The target is a PH domain-containing protein from Bacillaceae.

Target sequence: MNMFDSIKDTIENAGFGRKGIMKRYINTFSDNNLEKDEKLLGVAAPSDKPTKLLFVTDKKMCFYHMAASDQSNDLKVQNEEVTSCDVNSNNGLAELTITTTKGNITINKVPEQTADQIKDIIEKISQK

Starting antibody Fv, with heavy chain (HC) and light chain (LC) each numbered sequentially: VH: QVQLVQSGAEVKKPGASVKVSCKASGYTFTDYYMHWVRQAPGQGLEWMGRINPSNGKTKYAPRLQDRVTMTRDTSTSTVYMELSSLRSEDTAVYYCARDIGKVFYGMDVWGQGTTVTVSS VL: DVVMTQSPLSLPVTLGQPASISCKSSQSEDDEDLKLFLNWFQQRPGQSPRRLIYKGSNRASGVPDRFSGSGSGTDFTLKISRVEAEDVGVYYCMQGLYDPYTFGQGTRLEIK

All structures, and all verdicts on whether a swap strengthens, weakens or maintains binding, are computed rather than measured.

Q: What happens with HC F104E, HC Y105V and LC D33Q?

A: The variant scores below the start, which is kept. Originally, HC Phe104 rests against target Arg24, HC Tyr105 has no steady partner, and LC Asp33 touches target Ile21 and forms a salt bridge with Arg18. Glutamine lacks the charge for that bridge, but the variant has no reliable pose to show which swap matters.

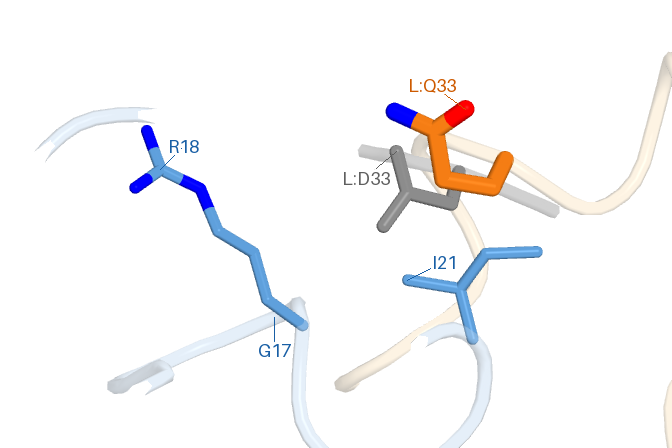
LC D33Q near target Gly17, Arg18 and Ile21, with the old side chain gray, the new one orange and target residues blue. The close-ups each come from a single predicted structure, whose polar contacts are dashed; the text goes by what most predictions agree on, which may be fewer bonds.

Q: How does LC D33Y fare alone?

A: It scores below the start and is dropped. The tyrosine's contacts are uncertain, but in this setting the ring apparently fails to make up for the salt bridge to target Arg18.

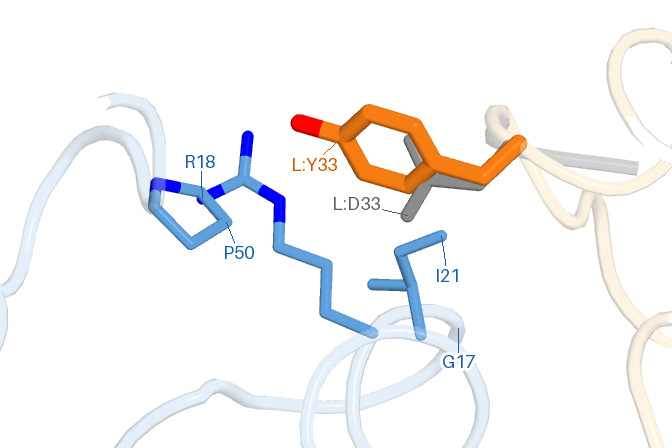
LC D33Y beside target Arg18, Ile21 and Pro50.

Q: What about HC Y33V with LC D30N and D33F?

A: This step scores below the start. It removes the HC tyrosine that hydrogen-bonds to target Asp31, and two LC aspartates, one grazing target Phe16 and Gly17, the other paired with Arg18. Lost polar contacts may be responsible, though no dependable pose emerges.

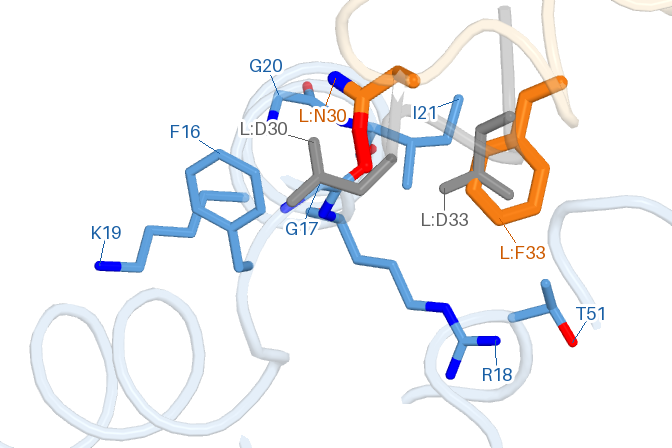
LC D33F and D30N near target Phe16, Gly17, Arg18 and Ile21.

Q: And HC Y105V with LC F37L and Y101S?

A: These also score below the start, which stays the best design so far. Beforehand, LC Phe37 lies against target Ile21, LC Tyr101 brushes target Arg24, and HC Tyr105 makes no lasting contact. The smaller replacements may leave gaps, but their placement is unresolved.

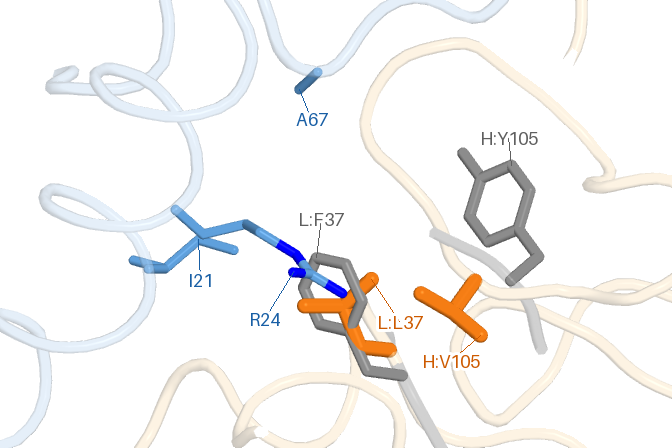
LC F37L and HC Y105V with target Ile21, Arg24 and Ala67.

Q: What if LC D33Y comes with HC G101L and V103G?

A: Together they score above the start, and all three carry forward. LC Tyr33 gives up the salt bridge, but its broad ring covers target Arg18 and Ile21 and reaches Pro50. Both HC positions still touch the target only lightly. Nearby, HC Phe104 gains packing with target Tyr25, while HC Asn52 loses its bond to the target's Asp31 backbone. Since LC D33Y alone scores below the start, one or both HC swaps seem to make the difference, perhaps by reshaping their loop, CDR-H3.

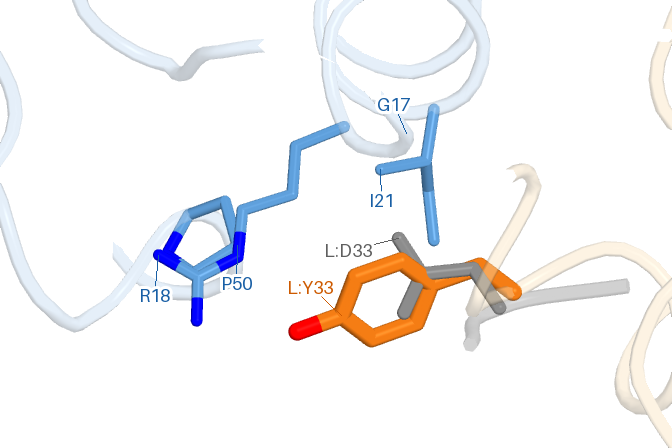
LC D33Y among target Gly17, Arg18, Ile21 and Pro50.

Q: What does HC K102V do?

A: It scores far below the best design so far and is discarded. The lysine forms a salt bridge with target Asp74, hydrogen-bonds to the His65 backbone and leans on Ala68. Short, neutral valine yields no trustworthy pose, suggesting that this site needs a positive charge with long reach.

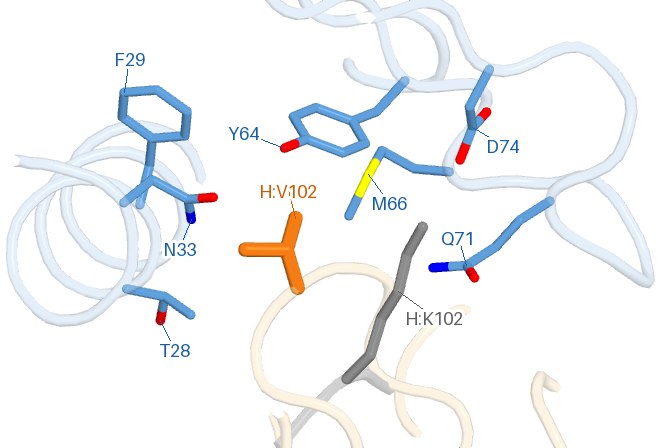
HC K102V near target Met66, Gln71 and Asp74.

Q: What does HC F104S do?

A: Scoring far above the best design so far, it takes over that role. Phenylalanine lies across target Arg24, Tyr25 and Thr28, whereas serine hydrogen-bonds to Arg24 through both backbone and side chain. The LC Gly96 backbone also gains a bond to that arginine, and LC Phe37 reaches target Tyr25. Removing the ring probably lets the loops settle around this target helix.

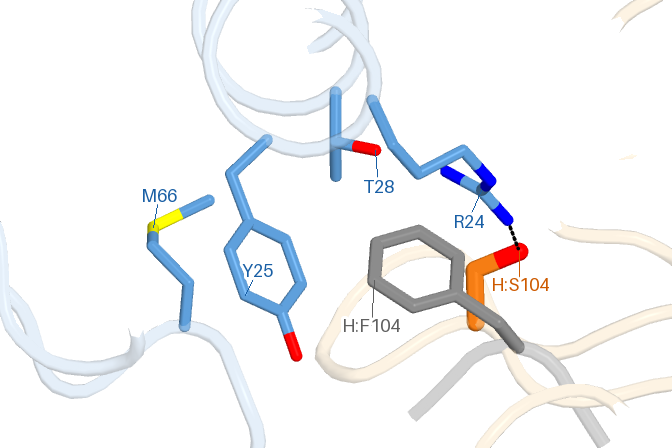
HC F104S beside target Arg24, Tyr25 and Thr28.

Q: How do HC L101E, HC K102F and LC G96S fare together?

A: They score far below the best design so far and are rejected. The pose shifts: HC Glu101, replacing a lightly touching leucine, pairs with target Lys76, and HC Phe102 nestles among target residues including Tyr25, Phe29 and Tyr64. LC Ser96 keeps the backbone bond to target Arg24. The new contacts apparently cannot offset losing the salt bridge to target Asp74 and LC Phe37's packing against target Ile21 and Arg24.

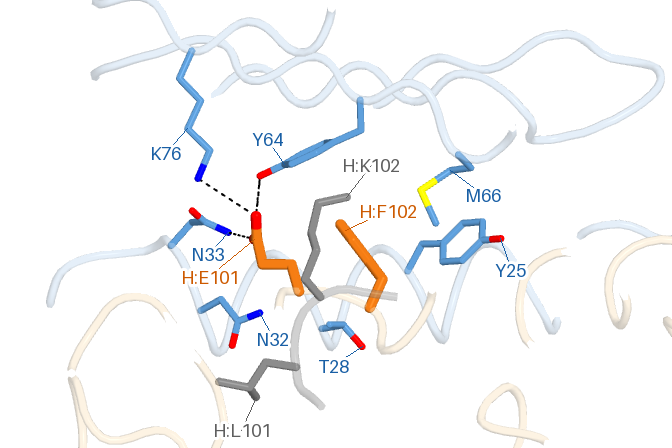
HC K102F and L101E with target Tyr25, Tyr64 and Lys76.

Q: What comes of HC L101E, HC S104F and LC E29D?

A: The result scores far below the best design so far, which stands. It undoes the favorable serine at target Arg24, puts a charge near target Thr28 and Asn32, and shortens the LC side chain resting on target Phe16. No clear pose emerges, but the earlier single swap makes the returning phenylalanine a likely contributor.

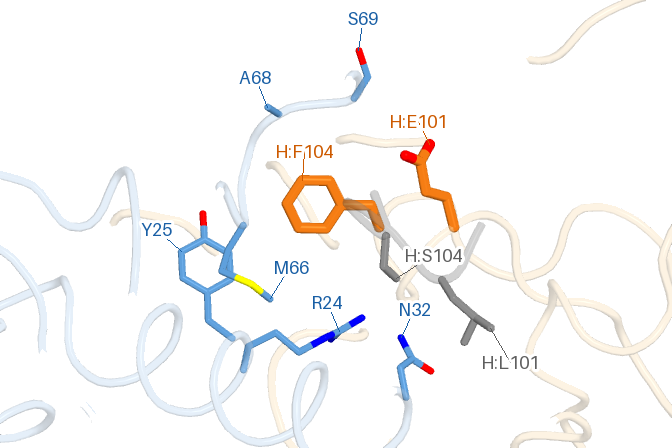
HC S104F and L101E near target Arg24, Tyr25 and Asn32.

Q: How about HC R50Q, HC L101T and LC F37P?

A: This set scores far below the best design so far and is dropped. HC Arg50 and Leu101 have little or no target contact to lose, whereas LC Phe37 spans target Ile21, Arg24 and Tyr25. Proline probably forfeits that packing and may distort the loop, though the variant cannot be placed reliably.

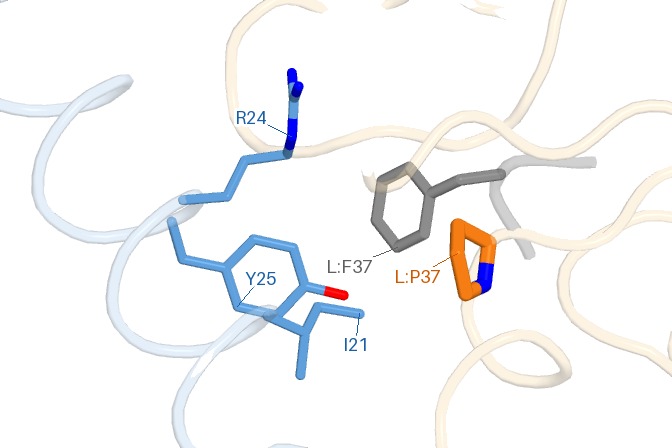
LC F37P facing target Ile21, Arg24 and Tyr25.

Q: What follows from HC G103V, HC Y105R and LC Y33R?

A: The variant scores far below the best design so far and goes no further. Before the swaps, HC Gly103 skims target Met66 to Ala68, HC Tyr105 meets target Ser69, and LC Tyr33 covers target Ile21 and Pro50. The new contacts are unknown, but LC Arg33 may suit that nonpolar patch poorly and repel target Arg18.

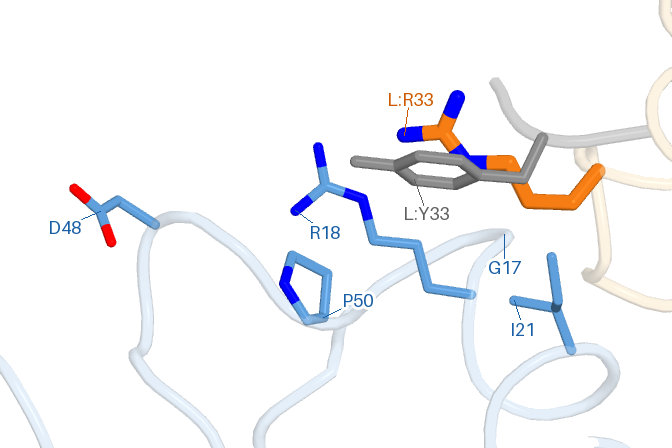
LC Y33R near target Arg18, Ile21 and Pro50.

Q: Where do HC Y33F, HC G103I and LC L97M lead?

A: They score far below the best design so far and are not kept. HC Phe33, like the tyrosine, only grazes target Asn32. HC Ile103 presses against target Tyr25 and Met66, where glycine makes little contact. LC Met97 keeps target Ile21, adds Gly20, and trades packing on Arg24 for a backbone bond. These contacts do not explain the drop, although LC Phe37's loss of target Tyr25 hints at crowding by the isoleucine.

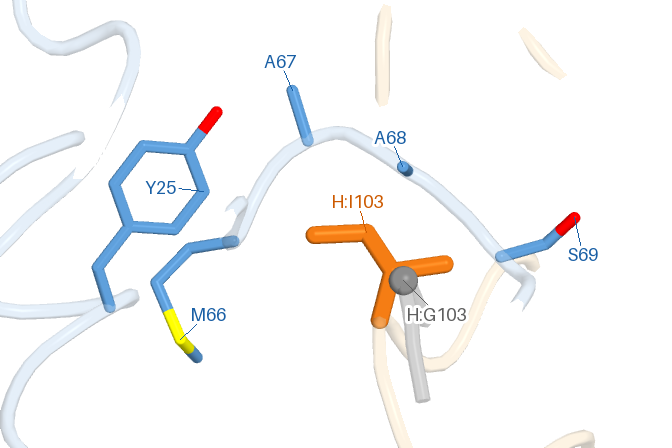
HC G103I beside target Tyr25, Met66 and Ala67.

Q: What about HC Y105D with LC G96S and L97Q?

A: This step scores above the best design so far, and all three swaps stay. HC Asp105 keeps the packing on target Ser69 and adds a hydrogen bond. LC Ser96 retains its backbone bond to target Arg24, and LC Gln97 makes another in place of leucine's packing on Ile21 and Arg24. HC Ser104 loses a bond to that arginine, but the HC Lys102 backbone gains one, and HC Lys57 pairs with target Asp31. The richer polar network may explain the gain, which no single swap can claim.

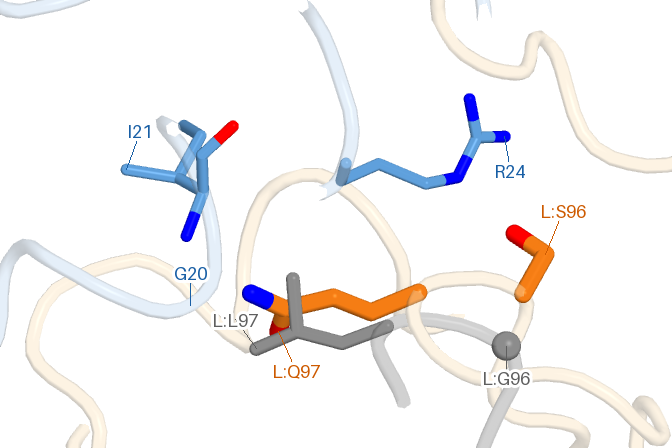
LC L97Q and G96S with target Gly20, Ile21 and Arg24.

Q: How do HC Y33V, HC L101E and LC Y101P perform?

A: They score far below the best design so far, which remains. HC Tyr33 and the HC Leu101 backbone hydrogen-bond to target Asn32, and LC Tyr101 to target Arg24. Valine and proline lack the tyrosine hydroxyl, a plausible cost that the uncertain pose cannot confirm.

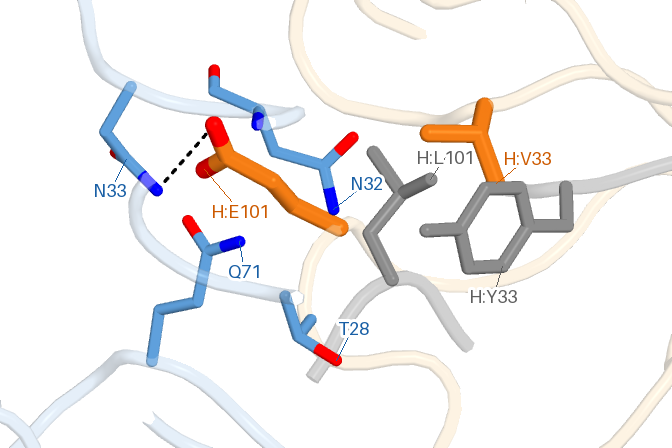
HC L101E and Y33V near target Thr28, Asn32 and Asn33.

Q: What happens with HC L101R, HC D105Y and LC Q97L?

A: The combination scores below the best design so far and is set aside. HC Arg101 hydrogen-bonds to target Asn32, as leucine's backbone does. HC Tyr105, however, loses the bond to target Ser69, and LC Leu97 exchanges its backbone bond to target Arg24 for packing. HC Lys57's salt bridge also goes, so the polar arrangement again seems preferable.

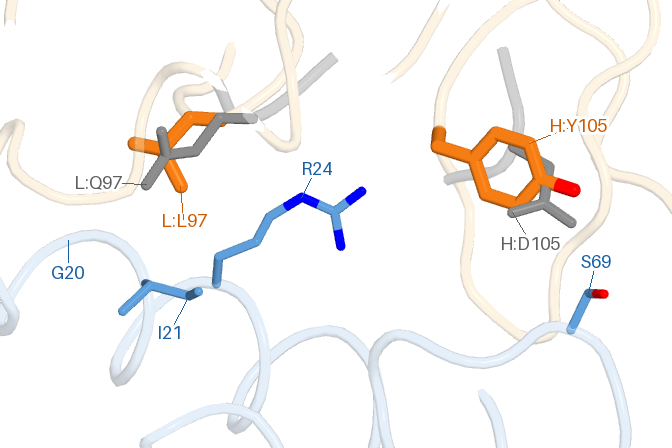
LC Q97L and HC D105Y with target Ile21, Arg24 and Ser69.

Q: And HC Y33S, G103N and D105Q?

A: These score far below the best design so far and are discarded. HC Ser33 loses the bond to target Asn32, and HC Gln105 the bond to target Ser69. HC Asn103 bonds to the target backbone at Met66 and Ala67, replacing glycine's backbone bonds to Arg24 and Met66. The losses, which include HC Lys57's salt bridge, presumably outweigh this.

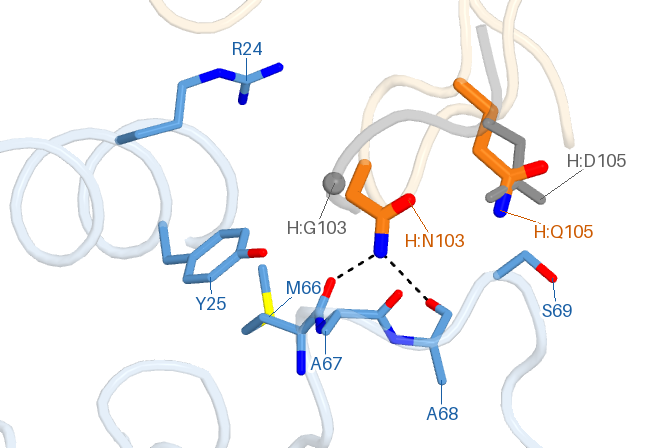
HC G103N and D105Q near target Arg24, Met66, Ala67 and Ser69.

Q: What results from HC Y33V, L101E and S104F?

A: The variant scores far below the best design so far and is dropped. It replaces two residues bonded to target Asn32 and puts a ring where serine now only brushes target Arg24. Lost bonding and crowding are both plausible, but there is no credible pose to separate them.

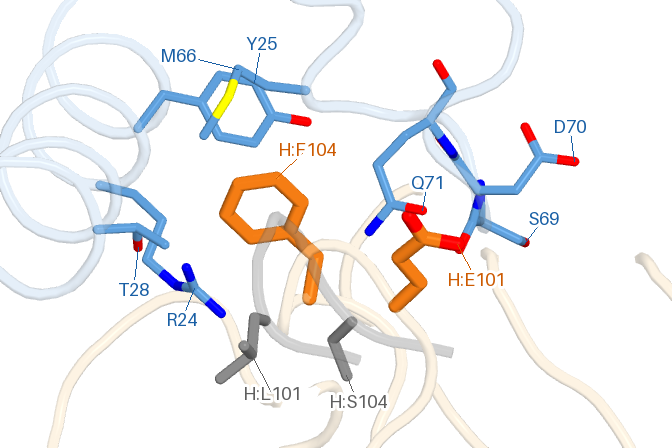
HC S104F and L101E, overlaid on the earlier design's pose, near target Arg24, Tyr25 and Thr28.

The best design overall comes from step 13 and carries HC G101L, V103G, F104S and Y105D with LC D33Y, G96S and L97Q. It scores far above the start, and its interface is predicted with confidence.

Final sequence: VH: QVQLVQSGAEVKKPGASVKVSCKASGYTFTDYYMHWVRQAPGQGLEWMGRINPSNGKTKYAPRLQDRVTMTRDTSTSTVYMELSSLRSEDTAVYYCARDILKGSDGMDVWGQGTTVTVSS VL: DVVMTQSPLSLPVTLGQPASISCKSSQSEDDEYLKLFLNWFQQRPGQSPRRLIYKGSNRASGVPDRFSGSGSGTDFTLKISRVEAEDVGVYYCMQSQYDPYTFGQGTRLEIK

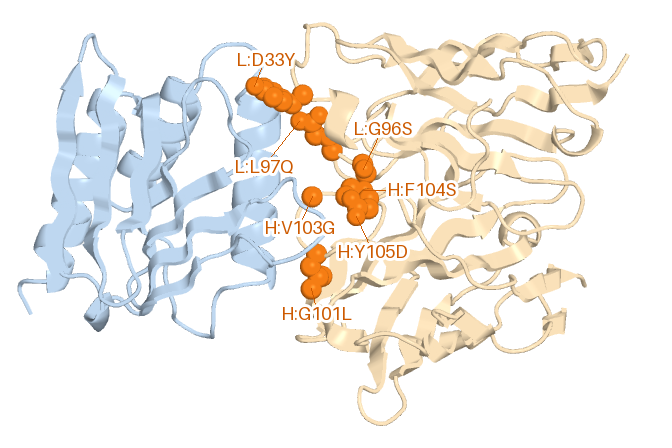
The final complex, with the target pale blue, the binder pale orange and side chains that differ from the start as orange spheres.

The predictions favor surrounding target Arg24 with hydrogen bonds, from LC Tyr101 and the backbones of HC Lys102, HC Gly103, LC Ser96 and LC Gln97. Single swaps give the clearest preferences: a long, positive lysine at HC 102 to reach target Asp74, and a small serine over phenylalanine at HC 104.

Grouped swaps suggest the rest. The modelled interface favors aromatic rings at LC 33 and 37 over target Ile21, although LC Tyr33 scores well only alongside the CDR-H3 changes. It also favors polar partners at the edges: HC Tyr33 for target Asn32, HC Asp105 for target Ser69, and the unvaried HC Lys57 for target Asp31. The predictions argue against bulk at HC 103 or 104, glutamate at HC 101, and removing the rings at HC 33, LC 37 or LC 101, though most of these changes are seen only in combination.